The starting design is a 94-residue minibinder that lays the face of a four-stranded sheet against bleomycin resistance protein, mostly over the target's loops.

Target sequence: MKKITPIFRIFDEDKAKEFYVDFLEFRIDWEHRYEADLPLYMQVSSGDCEIHLSGHHGDCCPGSAIRVEVEDIQSLHAKLIAKKYKHARPGLEQMEVSVIDPFGNRITFFERKDA

Starting binder sequence: GPDNPVLIAELVITQMYDEDDEPFYLIYGLLFAYYYDDNGNLIVKQVGLVYKEVDDYSDLYDSADEALDEIKEIAKKYSGRDLDESNVIIYIIN

Backbone model:
């Protein structure tokens, strides 16, 4: 087994892109619809972190959570605060920064302390 | 077929926190139509969306009821039938 790609439920494509692309600065790798008027399924990524965002009712339950290791949590925190995203002003505590997307999915970014 | 879909609704209530660490709430009402296409594939189509932002907990359940009523109205317009209450799934996420 090599890689894990979490799937998150989304309910609004524009709000998803506002959070993941504009706020978190993930890139959209691809978008997929079975037909033009069916729910979106897409991959977003930042470095080695890949997340699938699904509008499909049956793919998973709303309100998932993941932890993501980053190299410089202080720099990430400063960047997120500078964005002034309307629904998040995360604190930095114990080398962790937690954010919640508009759909109830939580991402906790952390920096591992090598001692 | 698409002429006789099964309708399923989700009502998703999420507690969020603003820049002052004060709680507020997001409500998504979602309506999906389930049917099989000509090849036997299960198709799930989103046919309704209701969004509400609620600042005060005391208004939360009234706003959630309003969102559900709006979803029921969309379901009635879409299918011509009342939404079956057993096809409503409610998530409350803290």

Binder V12, Y28 and L30 gather around target F11, while binder I8, E10, F32 and Y34 surround target H57. Salt bridges join binder E10 to target R9 and binder K45 to target D37. All structures and binding effects here are computed, not measured, and may be mistaken.

Trial 1 makes Y28E in the binder's second strand, where the tyrosine rests against target F11 and F103. Predicted affinity weakens sharply, and the start remains the working design. The mutant cannot be placed reliably on the target, plausibly because a charged carboxylate is a poor substitute for a ring between two phenylalanines.

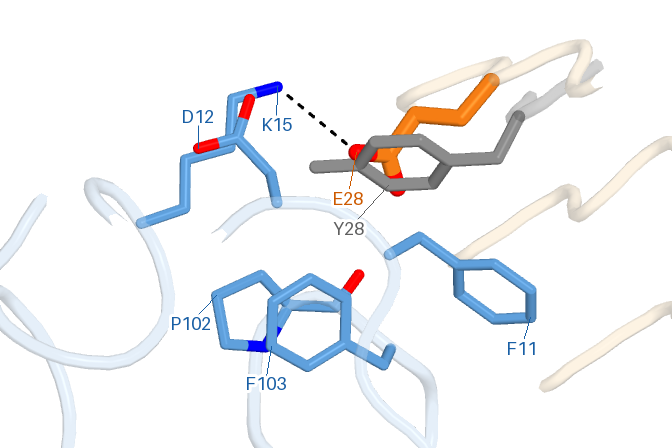
Y28E beside target F11 and F103, with the old side chain in gray, the new one in orange and target residues in blue. The close-ups each come from a single predicted structure, whose polar contacts are dashed; the text goes by what most predictions agree on, which may be fewer bonds.

Trial 2 replaces the same tyrosine with a larger aromatic, Y28W. The result is modelled as a far tighter binder and becomes the working design. W28 keeps target F11 and F103, reaches D12 and K15, and hydrogen bonds to the backbone of P102. Nearby, binder T14 gains contacts with target P102 and F103, though binder E19 loses target R89. The indole probably suits this site by offering both a broad surface and an NH donor.

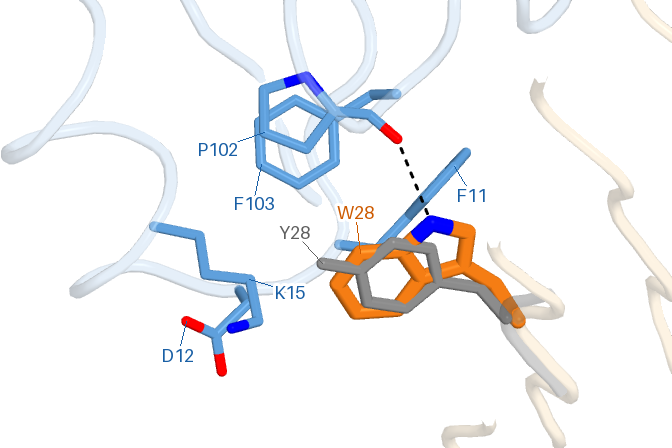
Y28W among target F11, D12, K15, P102 and F103.

Trial 3, E10S, shortens the first-strand glutamate that pairs with target R9 and lies against H57. As a result, computed affinity falls steeply, so E10 stays. Serine only grazes H57, and binder I8 also loses that histidine. Removing the salt bridge likely accounts for much of the cost.

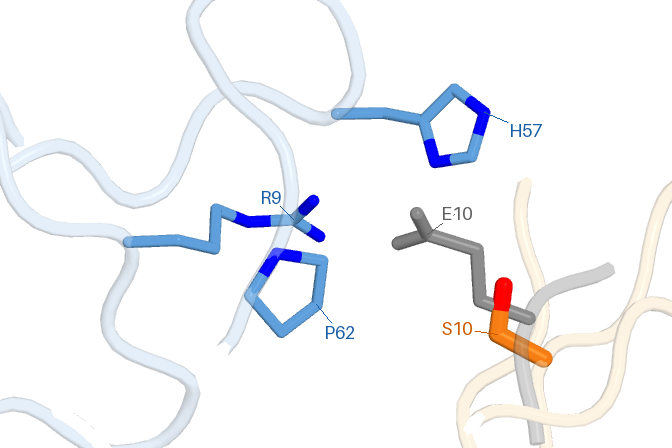
E10S with target R9, H57 and P62.

Trial 4 tests M16L in the first strand, where methionine touches target H87, D101 and P102. Binding is expected to be essentially untouched, and M16 is retained. Leucine meets target H87 and I100, apparently exchanging one set of contacts for a comparable one.

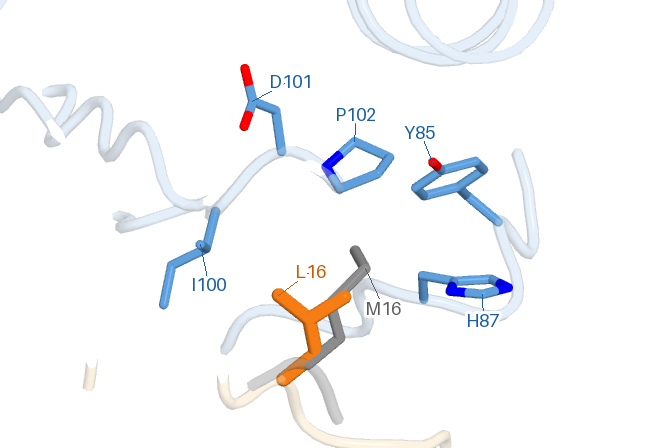
M16L near target H87, I100, D101 and P102.

Trial 5, W28F, replaces the indole that spans target F11, D12, K15 and F103 and bonds to the P102 backbone. The binder is now predicted to bind much less readily, and W28 stays. Phenylalanine touches the same side chains but cannot donate the hydrogen bond, and some neighboring packing is lost. An aromatic ring alone seems unable to match tryptophan here.

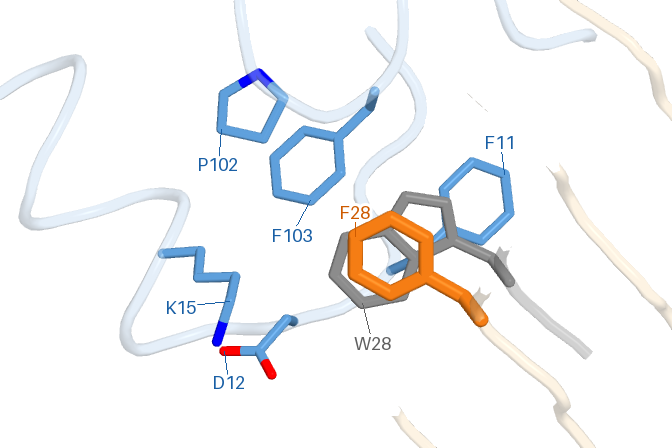
W28F with target F11, P102 and F103.

Trial 6 puts an aliphatic side chain in place of that same indole, W28L. This greatly weakens predicted affinity and is set aside. No dependable bound arrangement emerges, perhaps because leucine supplies neither the flat surface nor the donor.

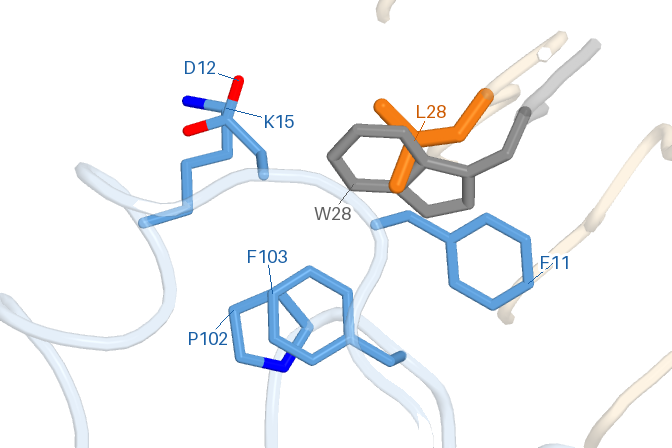
W28L beside target F11, P102 and F103.

Trial 7 evaluates V44E in the third strand, where valine only brushes target L38 and P39. The mutant is a tighter binder in the prediction, and E44 joins W28 in the working design. Glutamate lies against target H56 and hydrogen bonds to both H56 and the H57 backbone. Binder E10 also gains a hydrogen bond to H57 as binder Y34 loses one. The longer, polar side chain appears to reach partners that valine cannot.

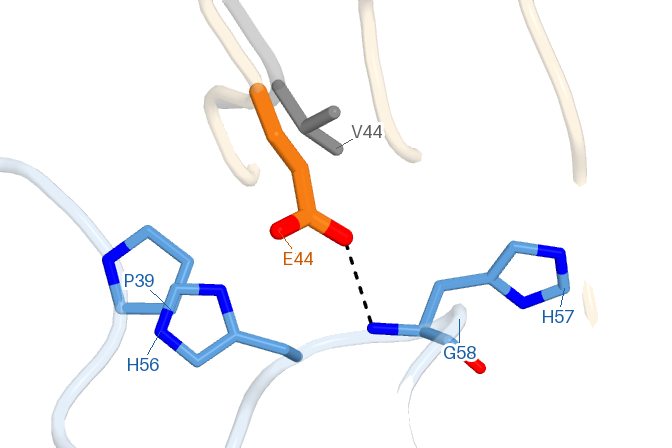
V44E with target P39, H56 and H57.

Trial 8, Y34F, removes the hydroxyl from the binder's second-strand tyrosine, which leans on target H57. Computed affinity holds, and the tyrosine stays. Phenylalanine keeps the contact, suggesting that the hydroxyl adds little in this design.

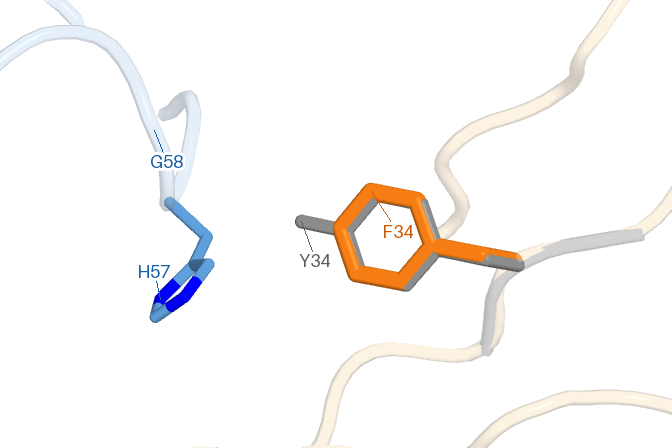
Binder Y34F next to target H57 and G58.

Trial 9 makes T14I in the first strand, where threonine hydrogen bonds to the backbone of target P102 and touches F103 and G104. Binding is expected to improve, and I14 is carried forward. Isoleucine gives up the hydrogen bond but keeps F103 and G104, while binder M16 shifts from target D101 and P102 to I100. Extra nonpolar surface beside F103 may outweigh the lost bond.

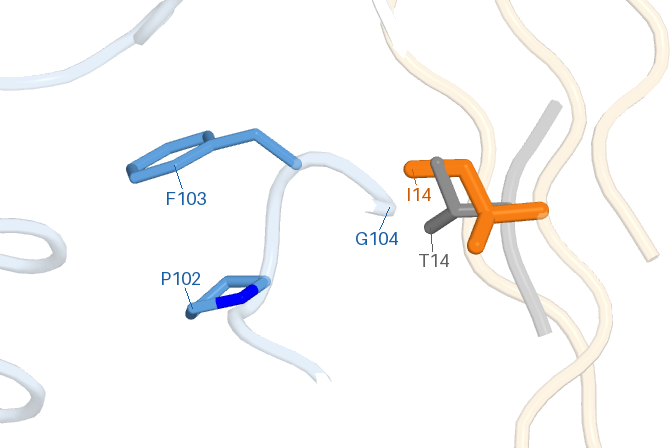
T14I against target P102, F103 and G104.

Trial 10, F32Y, adds a hydroxyl to the second-strand ring that sits on target H57. The binder is predicted to bind as before, so F32 remains. Tyrosine keeps H57 and adds hydrogen bonds to target R9 and the G55 backbone. These may only repay the cost of taking the hydroxyl out of water.

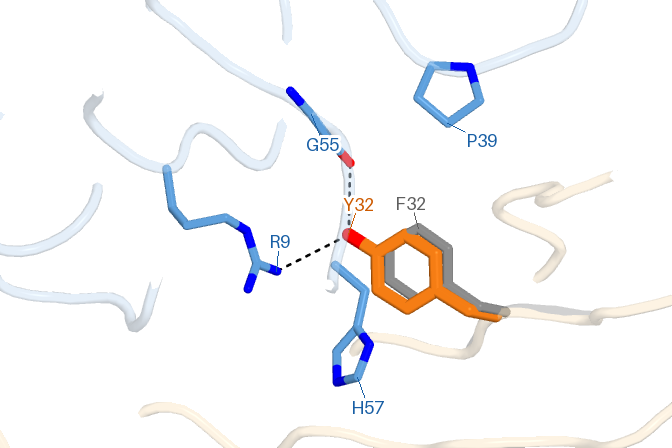
F32Y with target R9, G55 and H57.

Trial 11 reverses a charge on the binder's helix with E66K, where glutamate has no persistent target contact. This leaves modelled affinity about where it was, and E66 stays. Lysine finds no steady partner either, the likely reason that the charge hardly matters.

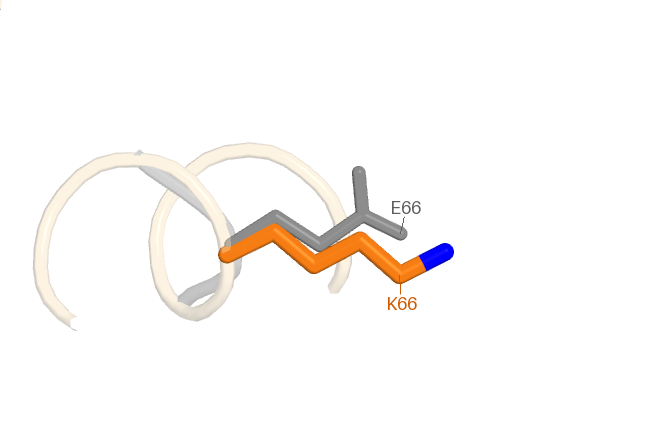
E66K, with no target residue near enough to draw.

Trial 12 evaluates I8Q, at a first-strand isoleucine that touches target H57. The mutant is computed to be about as tight a binder as the working design, which keeps I8. Glutamine scarcely reaches the histidine, so this contact probably contributes little.

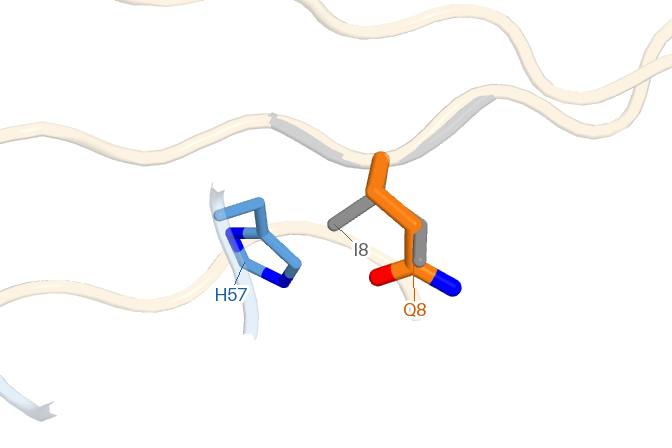
I8Q beside target H57.

Trial 13 returns to M16L, now with E44 and I14 present and the methionine resting on target I100. Predicted affinity again holds, and M16 stays. Leucine touches target H87 and I100, and either nonpolar side chain seems adequate.

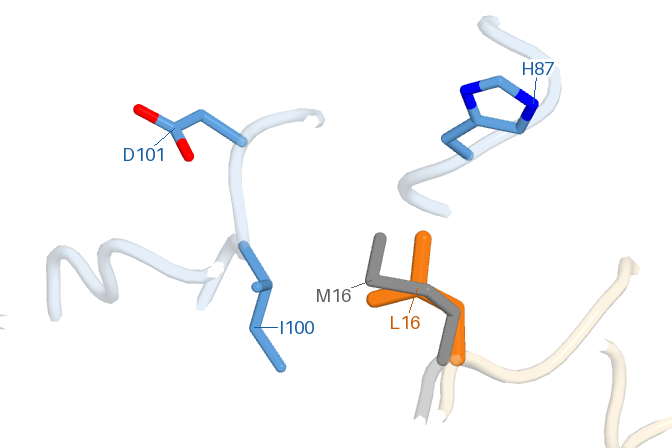
M16L with target H87, I100 and D101.

Trial 14, E44Q, neutralizes the glutamate that touches target P39 and hydrogen bonds to H56 and the H57 backbone. Binding is expected to change little, and E44 is kept. Glutamine loses the bond to H56 but still lies against it and keeps the backbone bond, while binder Y34 replaces E10 as a hydrogen-bond partner of target H57. The advantage over valine therefore seems to lie in reach and polarity more than charge.

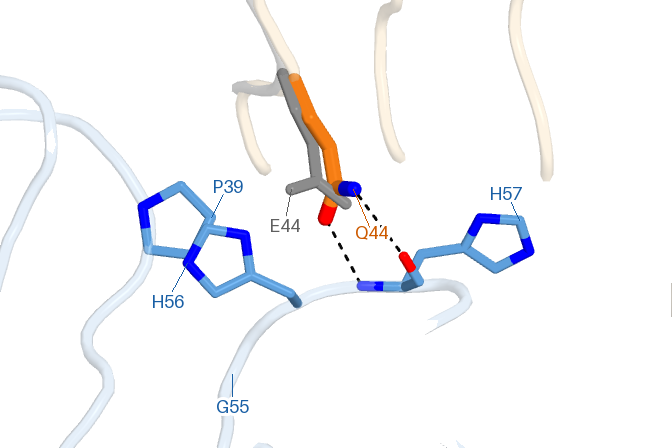
E44Q near target P39, H56 and H57.

Trial 15, V12F, enlarges the first-strand valine that sits against target F11 and P62. The modelled binder now binds far less readily, so V12 stays. Phenylalanine touches both residues, but hydrogen bonds from binder E10 to target H57 and binder N41 to target Y34 disappear, as does the salt bridge from binder K45 to target D37. The ring may be too bulky to let the sheet settle.

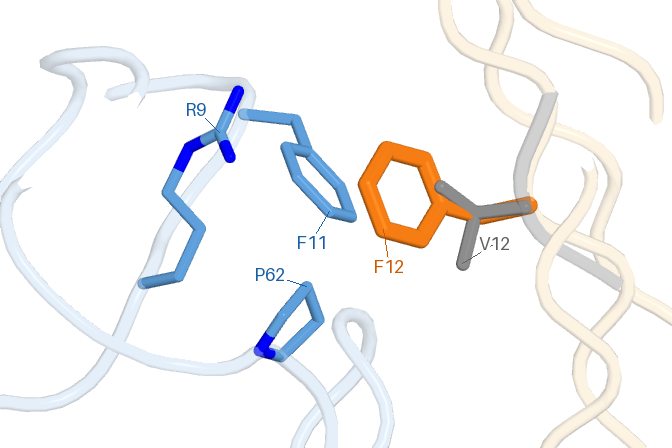
V12F with target R9, F11 and P62.

Trial 16 makes Q15R, at a first-strand glutamine with no lasting target contact. The mutation leaves predicted affinity much as it is and is not adopted. Arginine also fails to engage, presumably because strand side chains alternate and this one points away from the target.

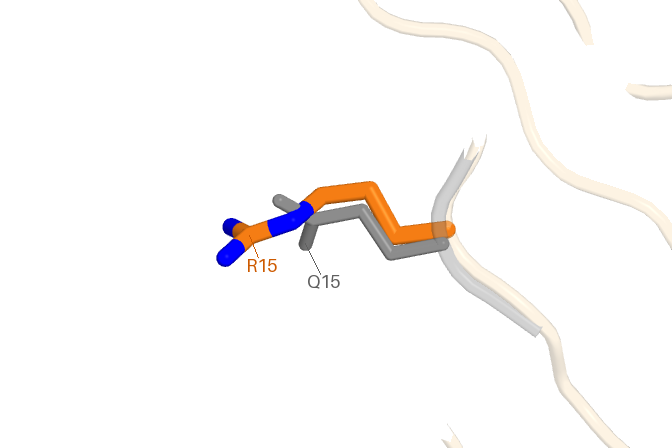
Q15R, with no target residue close enough to show.

Trial 17 evaluates W28D, placing a short acid where the indole covers target F11, D12, K15 and F103 and bonds to the P102 backbone. The result is predicted to be a looser binder than the working design, and W28 stays. Aspartate retains only F11, so lost packing and the missing donor are the likely causes. The contacts do not explain why the penalty is milder than for W28F.

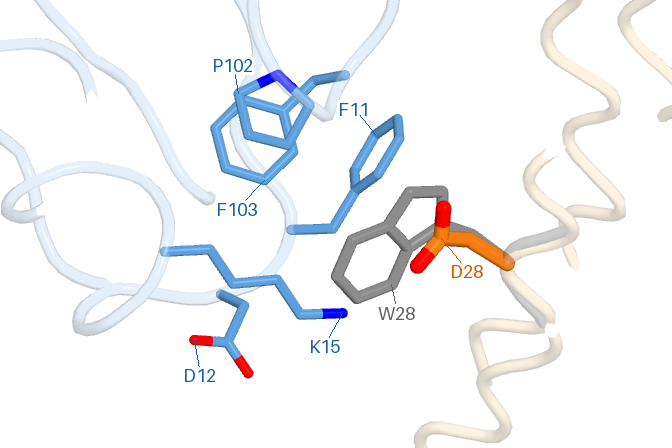
W28D among target F11, D12, K15, P102 and F103.

The best design overall carries Y28W, V44E and T14I. It has a confidently modelled interface and is predicted to bind far better than the start.

Final binder sequence: GPDNPVLIAELVIIQMYDEDDEPFYLIWGLLFAYYYDDNGNLIEKQVGLVYKEVDDYSDLYDSADEALDEIKEIAKKYSGRDLDESNVIIYIIN

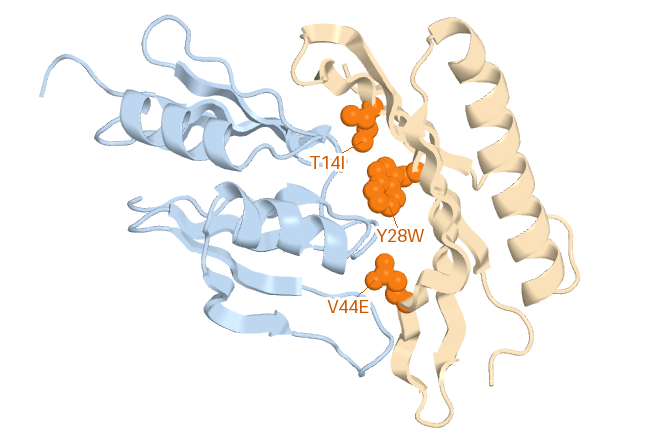
The final complex, with the target in pale blue, the binder in pale orange and the side chains changed by T14I, Y28W and V44E as orange spheres.

The predictions favor a binder that covers target F11 and F103 with well-fitted nonpolar side chains and meets target R9, H56 and H57 with polar ones. On the binder, that means tryptophan at 28 for its broad ring and backbone hydrogen bond, glutamate at 10 for the salt bridge, a compact valine at 12, isoleucine over threonine at 14, and glutamate or glutamine at 44. The mutations tried at 8, 15, 16, 32, 34 and 66 make little predicted difference, even where they add hydrogen bonds. The changes to avoid are a smaller or acidic side chain at 28, a short neutral one at 10 and a bulky ring at 12.